Client: The target is an HTH HARE-type domain-containing protein from a Lentisphaerota bacterium.

Target sequence: MRCERPLRNLRTGKEFTSKTFIIPPPPKRSLFEVAVEVLRLAKMPMNTREIIEWAIELKLWQPTGTKTPEQTLYGAIHRENKTKEQPRIVRSDLKGKFIYAGE

Starting minibinder: QSFNEILIEKMIKSKGVLLFIIPDKDATAEEMLDVVYDIFEGKIEILEEIKSKNPNKTTYIVRDSKGREFRVTIRKGENQWAIIIRLIKAN

This is the structural model for those sequences.
């Protein structure tokens, strides 16, 4: 569910706009597909470490003893950019950070 | 039942995660914690504060009036904040 409603600082009464999501447990997906979802939800540039931290926090992915998820993700992004005419994850203006390039 | 109570119950029922994106680059971490209190209608107790190597990320373990425990992460981005909430202990 997505909605916009103001949140409030209870101490000062200051209001904040928010976009709110309830993210259900996902079906099993590759780390690359999880990264696409993270970047789409967050709408901000992230390096591979940040993407994985968000993925874990959002319960979209969990470590299974994999030693190098950052390197695995980086390789997958690299392959996407080399092989796809319309990659869904691309480099941003910020060094080392990626953004969602879909819709 | 308030709107926020409905959101929290839906998150628990789905075994999912509740995410708020707040596009306010000038807000402070203290203000975001105040927003967390608003989300829970002031009815939480902070059990633990977990700082990370990332200065833009702080996690709290909180307990609500029903004795349920949640993990609440506040993350600062370049132009926005994120608040991420999930259940870690039911009562």
């Amino acid at each position: 569910m997505r909605c916009e409603r103001p949140l409030r600082n209870l101490r000062t009464g200051k209001e904040f706009t928010s976009k709110t999501f309830i993210i259900p447990p996902p079906p099993k997906r590759s780390l690359f597909e999880v990264a696409v979802e993270v970047l789409r939800l967050a709408k901000m540039p992230m390096n591979t470490r940040e993407i994985i931290e968000w993925a874990i926090e959002l319960k979209l992915w969990q470590p299974t003893g994999t030693k190098t998820p950052e390197q695995t993700l980086y390789g997958a992004i690299h392959r996407e950019n080399k092989t796809k005419e319309q990659p869904r994850i691309v480099r941003s203006d910020l060094k080392g950070k990626f953004i969602y390039a879909g819709e | 039942q308030s709107f926020n109570e409905i959101l929290i119950e839906k998150m628990i029922k789905s075994k999912g995660v509740l995410l708020f994106i707040i596009p306010d680059k000038d807000a402070t971490a203290e203000e975001m914690l105040d927003v967390v209190y608003d989300i829970f209608e002031g009815k939480i107790e902070i059990l633990e504060e977990i700082k990370s190597k990332n200065p833009n990320k702080t996690t709290y373990i909180v307990r609500d009036s029903k004795g349920r425990e949640f993990r609440v992460t506040i993350r600062k981005g370049e132009n926005q904040w994120a608040i991420i909430i999930r259940l870690i202990k039911a009562n």

Consultant: All structures and binding outcomes here are computed predictions, not laboratory measurements.

Client: Binder L19, in the first strand, pairs backbones with target F21 and packs against target F21, I23 and L58. Does L19D leave the target bound more firmly?

Consultant: No, far less firmly in the prediction, with no reliable bound arrangement. Burying a charge in this hydrophobic patch is probably too costly. L19 stays.

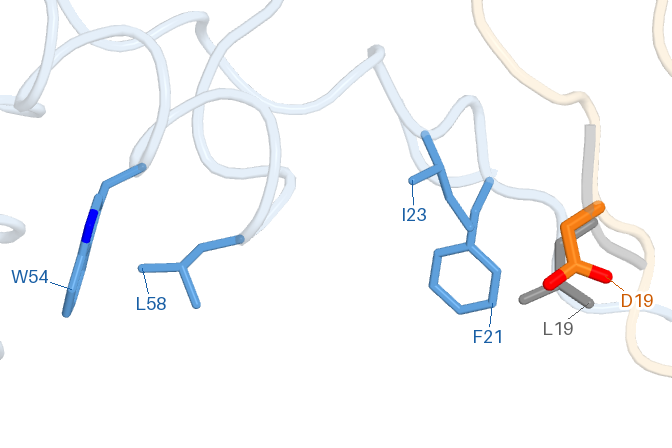
L19D beside target F21, I23, W54 and L58, with the old side chain gray, the new one orange and target residues blue. In every panel, a dashed line is a polar contact in that particular model; only those that persist from model to model count as bonds in the text.

Client: Binder N4, in the first helix, grazes target R5. How does binding shift, if at all, with N4D?

Consultant: Predicted binding hardly shifts. The aspartate forms a salt bridge with target R5, but water may compete for the pair, leaving little gain. The change is not kept.

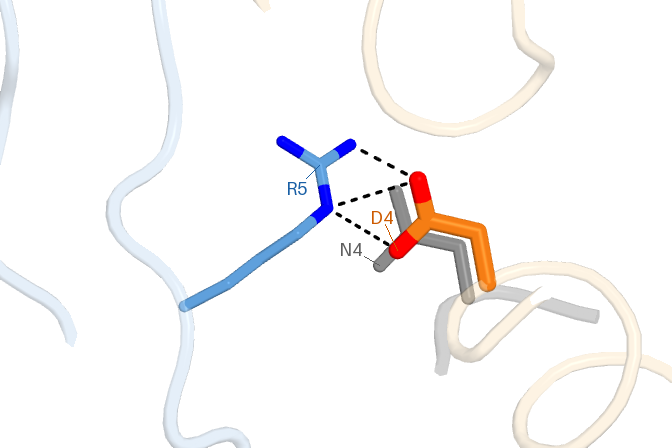
N4D beside target R5.

Client: Neighboring binder F3 rests on target C3 and R5. Describe how F3M binds compared with the parent sequence.

Consultant: It is predicted to bind about as well. Methionine makes no lasting target contact, suggesting that the ring contributes little. F3 remains.

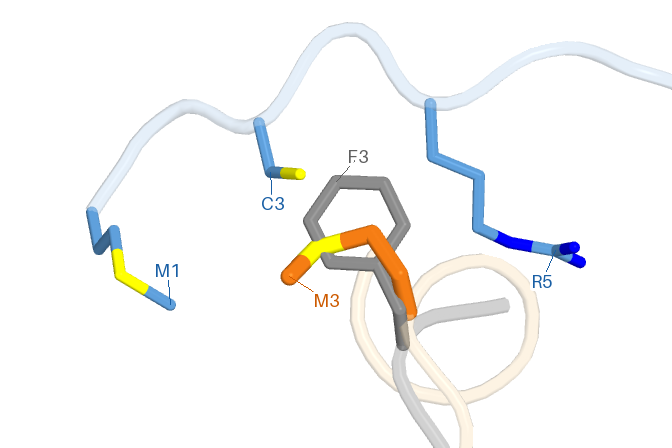
F3M with target M1, C3 and R5.

Client: Binder L18, in the first strand, only brushes target T20, F21 and I22. Good or bad for binding: L18K?

Consultant: Bad, according to the prediction. Lysine packs against target T20 and I22, while binder L7 loses target T20 and binder D38 gains a salt bridge to target R5. A charge may sit poorly beside the target's nonpolar I22. L18 stays.

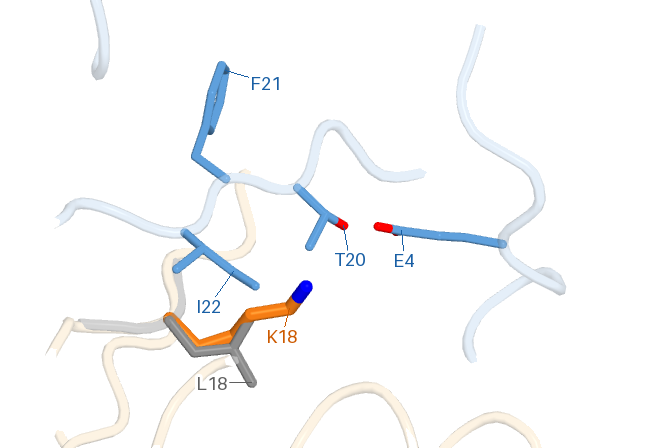
L18K with target E4, T20, F21 and I22.

Client: Binder E31, in the second helix, forms a salt bridge with target K14 and lies against target F16. How's binding affected by E31Q?

Consultant: It isn't, really, in the model. The similarly sized glutamine still meets target F16, and binder K10 picks up target M1. The lost salt bridge seems dispensable. The parent sequence stands.

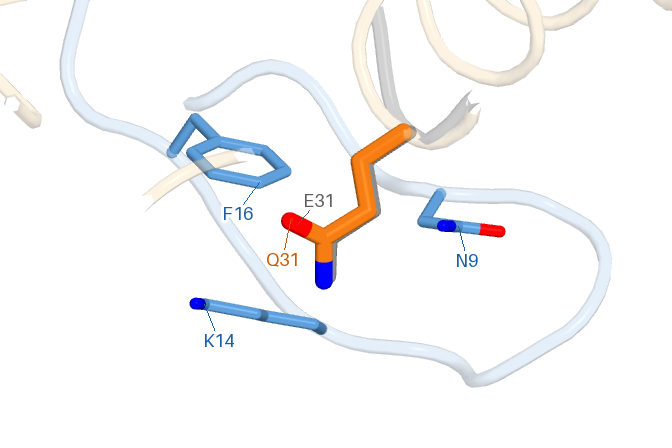
E31Q with target N9, K14 and F16.

Client: Binder S14, in the first helix, sits at the fringe of target I22 and P25. Is the target held more firmly with S14L?

Consultant: Yes, the predicted hold is firmer. Yet leucine only skims the same residues, and binder L7 loses target T20, so the contacts don't explain it. Leucine may stabilize the helix better than serine. S14L joins the parent sequence.

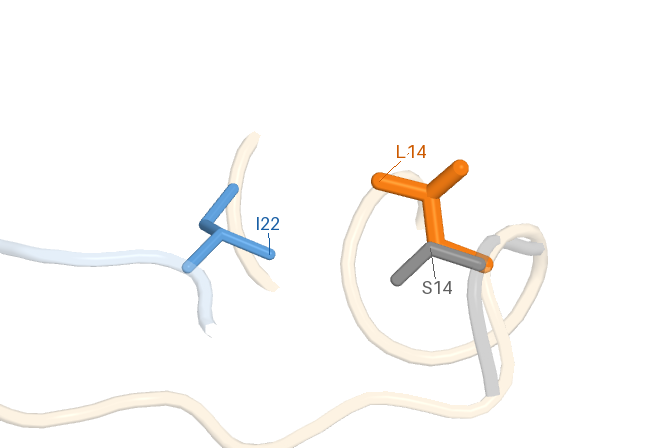
S14L beside target I22.

Client: Binder G77, in the fourth strand, scarcely reaches target M44. Can you tell me how binding shifts with G77D?

Consultant: It shifts upward in the prediction. Aspartate packs against target M44, and binder I21 gains target F21, though binder I84 loses target W54. A side chain may fill space that glycine leaves empty, or stiffen the strand. G77D is carried forward.

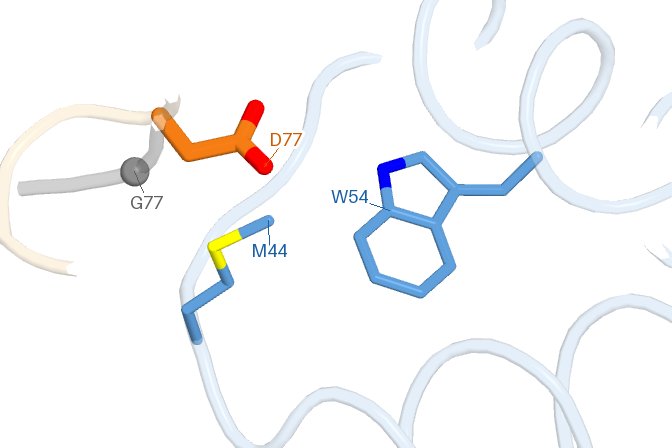
G77D with target M44 and W54.

Client: Binder A27, in the loop before the second helix, touches target F16. Describe how A27K compares with the parent sequence.

Consultant: It is expected to bind more weakly. Lysine still touches target F16, but binder D24 loses that ring, binder I22 loses target L7, and binder E31 loses its bridge to target K14. The long, positive side chain probably crowds its neighbors. A27 stays.

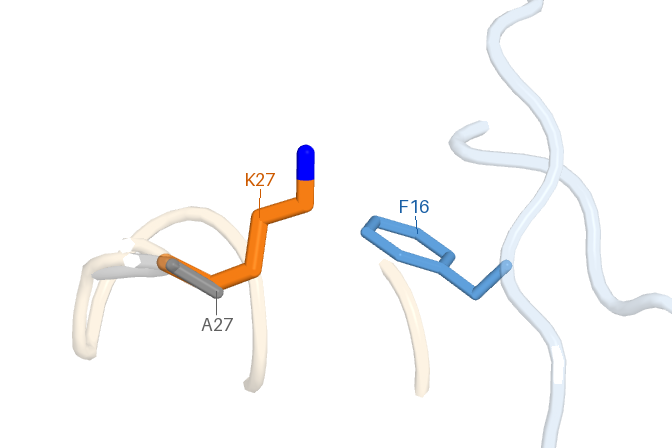
A27K beside target F16.

Client: Binder E30, in the second helix, has a salt bridge to target R11. Is E30S good or bad for binding?

Consultant: Neither, as modelled. Serine hardly reaches target R11, so the bridge seems to matter little, perhaps because binder D34 also pairs with that arginine. The change is dropped.

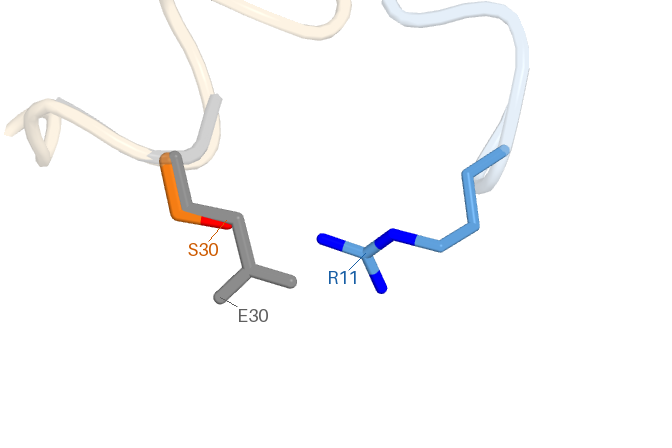
E30S beside target R11.

Client: Back to binder L18 and its light touch on target T20, F21 and I22. How's binding affected by L18F?

Consultant: Very little, in the prediction. The ring packs on target T20 and I22, amid scattered gains and losses elsewhere. Lysine reaches those same residues, so its poorer showing plausibly comes from its charge. L18 remains.

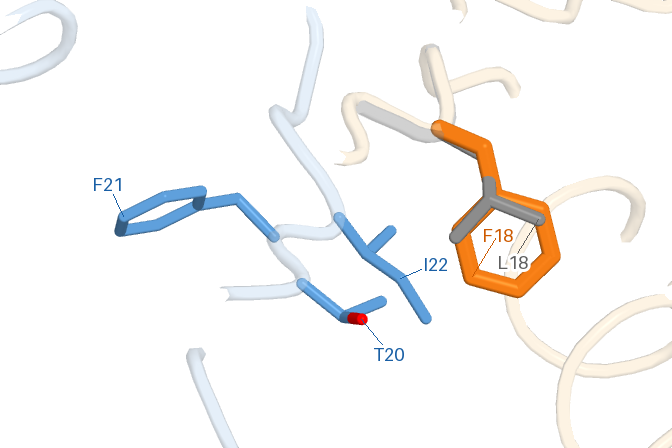
L18F with target T20, F21 and I22.

Client: Binder I22, in the first strand, nestles against target L7 and F16. Does I22S bind more firmly than the parent sequence?

Consultant: No, less firmly, by the prediction. Serine hydrogen-bonds to the backbone of target T17, but the original packing goes, binder M32 loses target F16, and binder I21 loses target F21. A polar contact apparently can't replace the hydrophobic filling. The isoleucine stays.

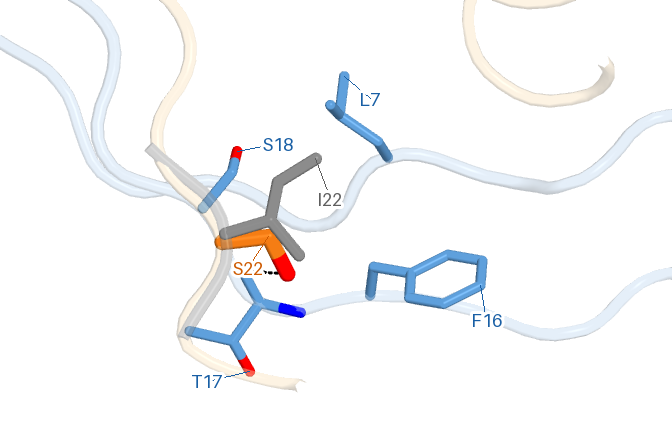
I22S with target L7, F16, T17 and S18.

Client: Returning to binder E31, which meets target K14 and F16, which way does binding shift with E31Y, if either?

Consultant: Sharply downward, in the model. Tyrosine lies against target N9 instead, binder A27 and M32 lose target F16, and binder F20 loses target L7. Glutamine gives up the salt bridge harmlessly, so the likelier cause is a bulky ring disturbing the hydrophobic cluster. E31 stays.

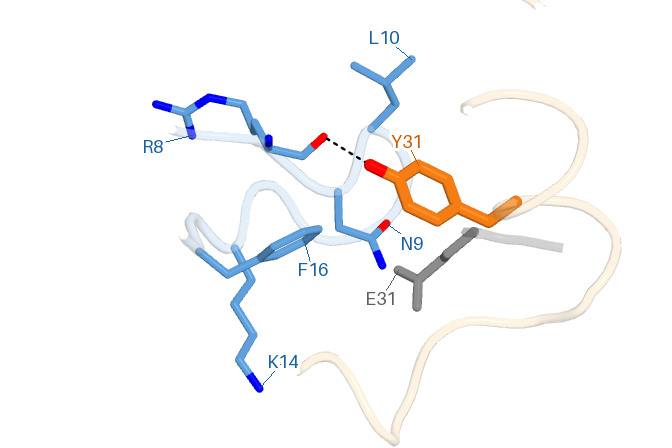
E31Y with target R8, N9, L10, K14 and F16.

Client: Binder P23, just past the first strand, makes only glancing contact with target T17. Describe how P23Y binds.

Consultant: It is predicted to bind more tightly than the parent sequence. Tyrosine packs along target T17, S18 and K19 and forms a backbone hydrogen bond with T17. Proline has no backbone NH to donate, so replacing it probably extends the strand pairing.

Farther away, binder D77 hydrogen-bonds to target W54 and binder E78 engages target M44 and K97, while binder A27 and E31 slip off target F16. P23Y enters the parent sequence.

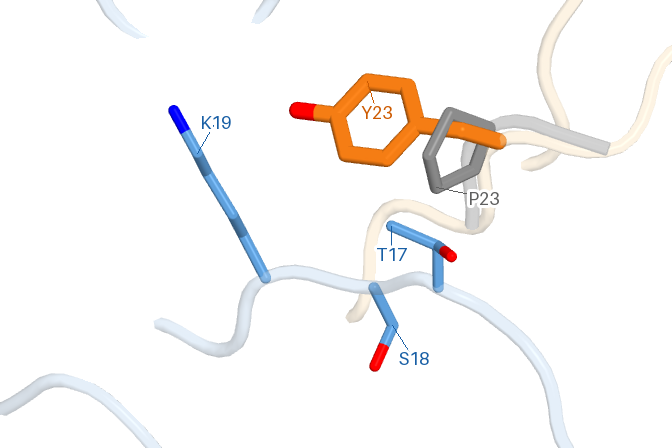
P23Y with target T17, S18 and K19.

Client: Binder K10, in the first helix, lies against target M1 and I22. Good or bad for binding: K10L?

Consultant: Bad, as computed. Leucine keeps target I22 but loses M1. Binder D38 also loses its hydrogen bond to target R8, and binder I39 loses target L7. Lysine's reach may help seat the target's N-terminal stretch. K10 stays.

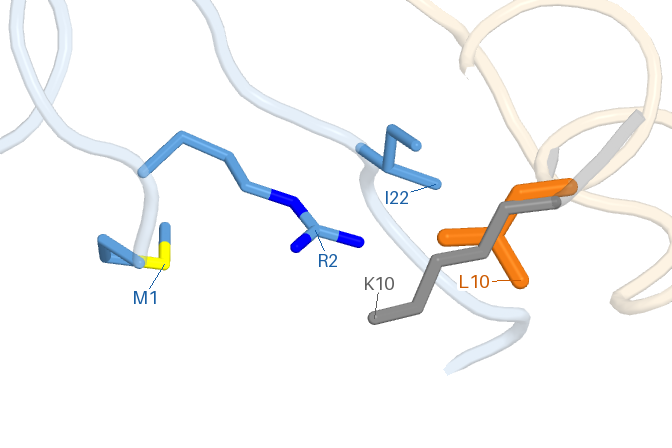
K10L with target M1, R2 and I22.

Client: Binder D38, in the second helix, packs on target R8 and L10, with a salt bridge and a hydrogen bond to R8. How's binding affected by D38A?

Consultant: Hardly at all, the model says. Alanine keeps only target L10, and binder I39 loses target L7. The polar links may barely repay the cost of shedding water. The parent sequence stands.

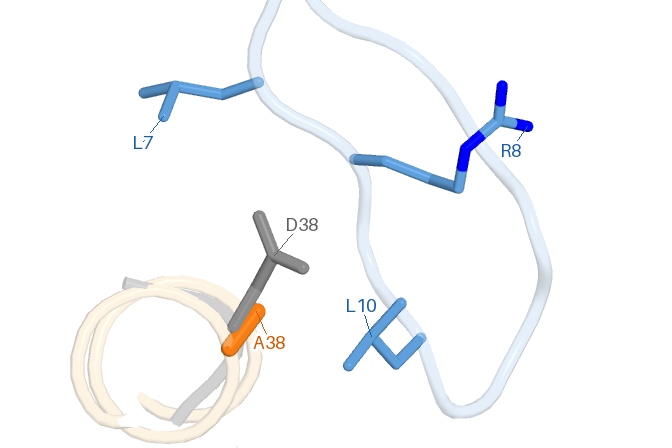
D38A with target L7, R8 and L10.

Client: Next door, binder I39 contacts target L7. Does I39L give a firmer hold?

Consultant: No, the predicted hold is about as firm. Leucine only grazes target L7, and binder D38 loses its hydrogen bond to the backbone of target R8. Both contacts seem peripheral. I39 remains.

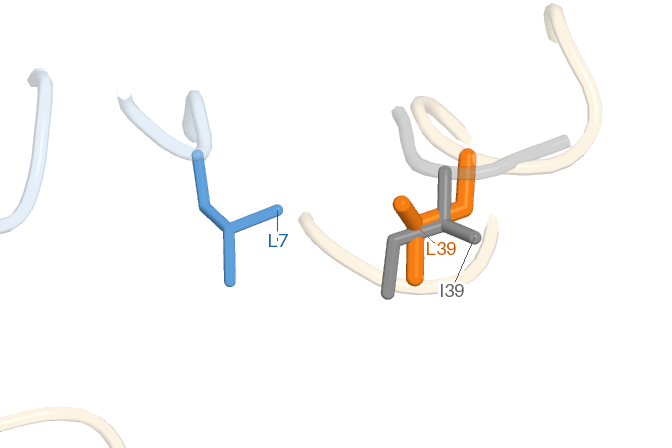
I39L beside target L7.

Client: Binder G42, in the loop after the second helix, is just within reach of target L10. Does binding shift with G42Q?

Consultant: Not appreciably, in the prediction. Glutamine rests on target L10, but probably buries too little surface to matter. The change is not kept.

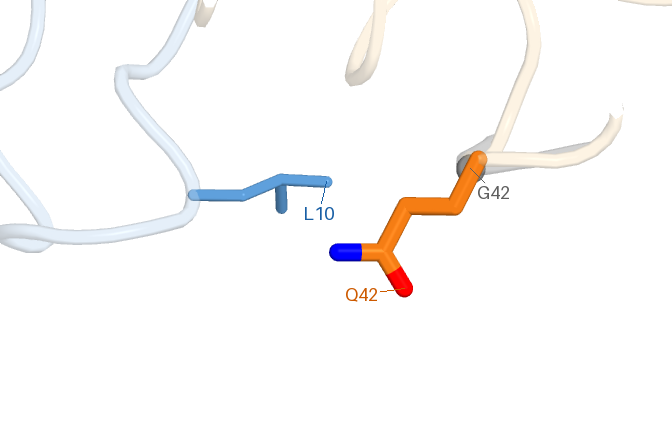
G42Q beside target L10.

Client: Which design is best overall?

Consultant: The one with S14L+G77D+P23Y. Its predicted binding is far better than the starting design's, and the interface is modelled with confidence.

Final sequence: QSFNEILIEKMIKLKGVLLFIIYDKDATAEEMLDVVYDIFEGKIEILEEIKSKNPNKTTYIVRDSKGREFRVTIRKDENQWAIIIRLIKAN

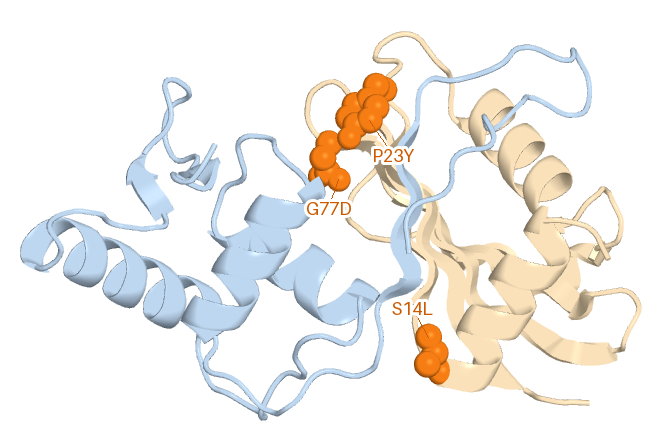
The final complex, with the target pale blue, the binder pale orange and side chains that differ from the start as orange spheres.

Client: What does this target want from a binder?

Consultant: The predictions favor a strand that pairs backbones with the target from T17 to I23, through binder V17, L19, I21 and Y23. Hydrophobic side chains appear to anchor it: binder L19 against target F21, I23, W54 and L58, and binder I22 against target L7 and F16. At the strand's end, tyrosine is favored over proline, adding both backbone pairing and packing.

Around that core, they favor leucine at binder position 14, the long lysine at 10, a nonpolar residue at 18, and aspartate rather than glycine at 77, beside target M44 and W54. Near target F16, they prefer a small residue at binder position 27 and a slim glutamate or glutamine at 31.

They argue against charge at binder positions 18 and 19, a small polar residue at 22, leucine at 10, and bulk at 27 or 31. Salt bridges to target R5, R8, R11 and K14, added or removed singly, make little difference to predicted binding.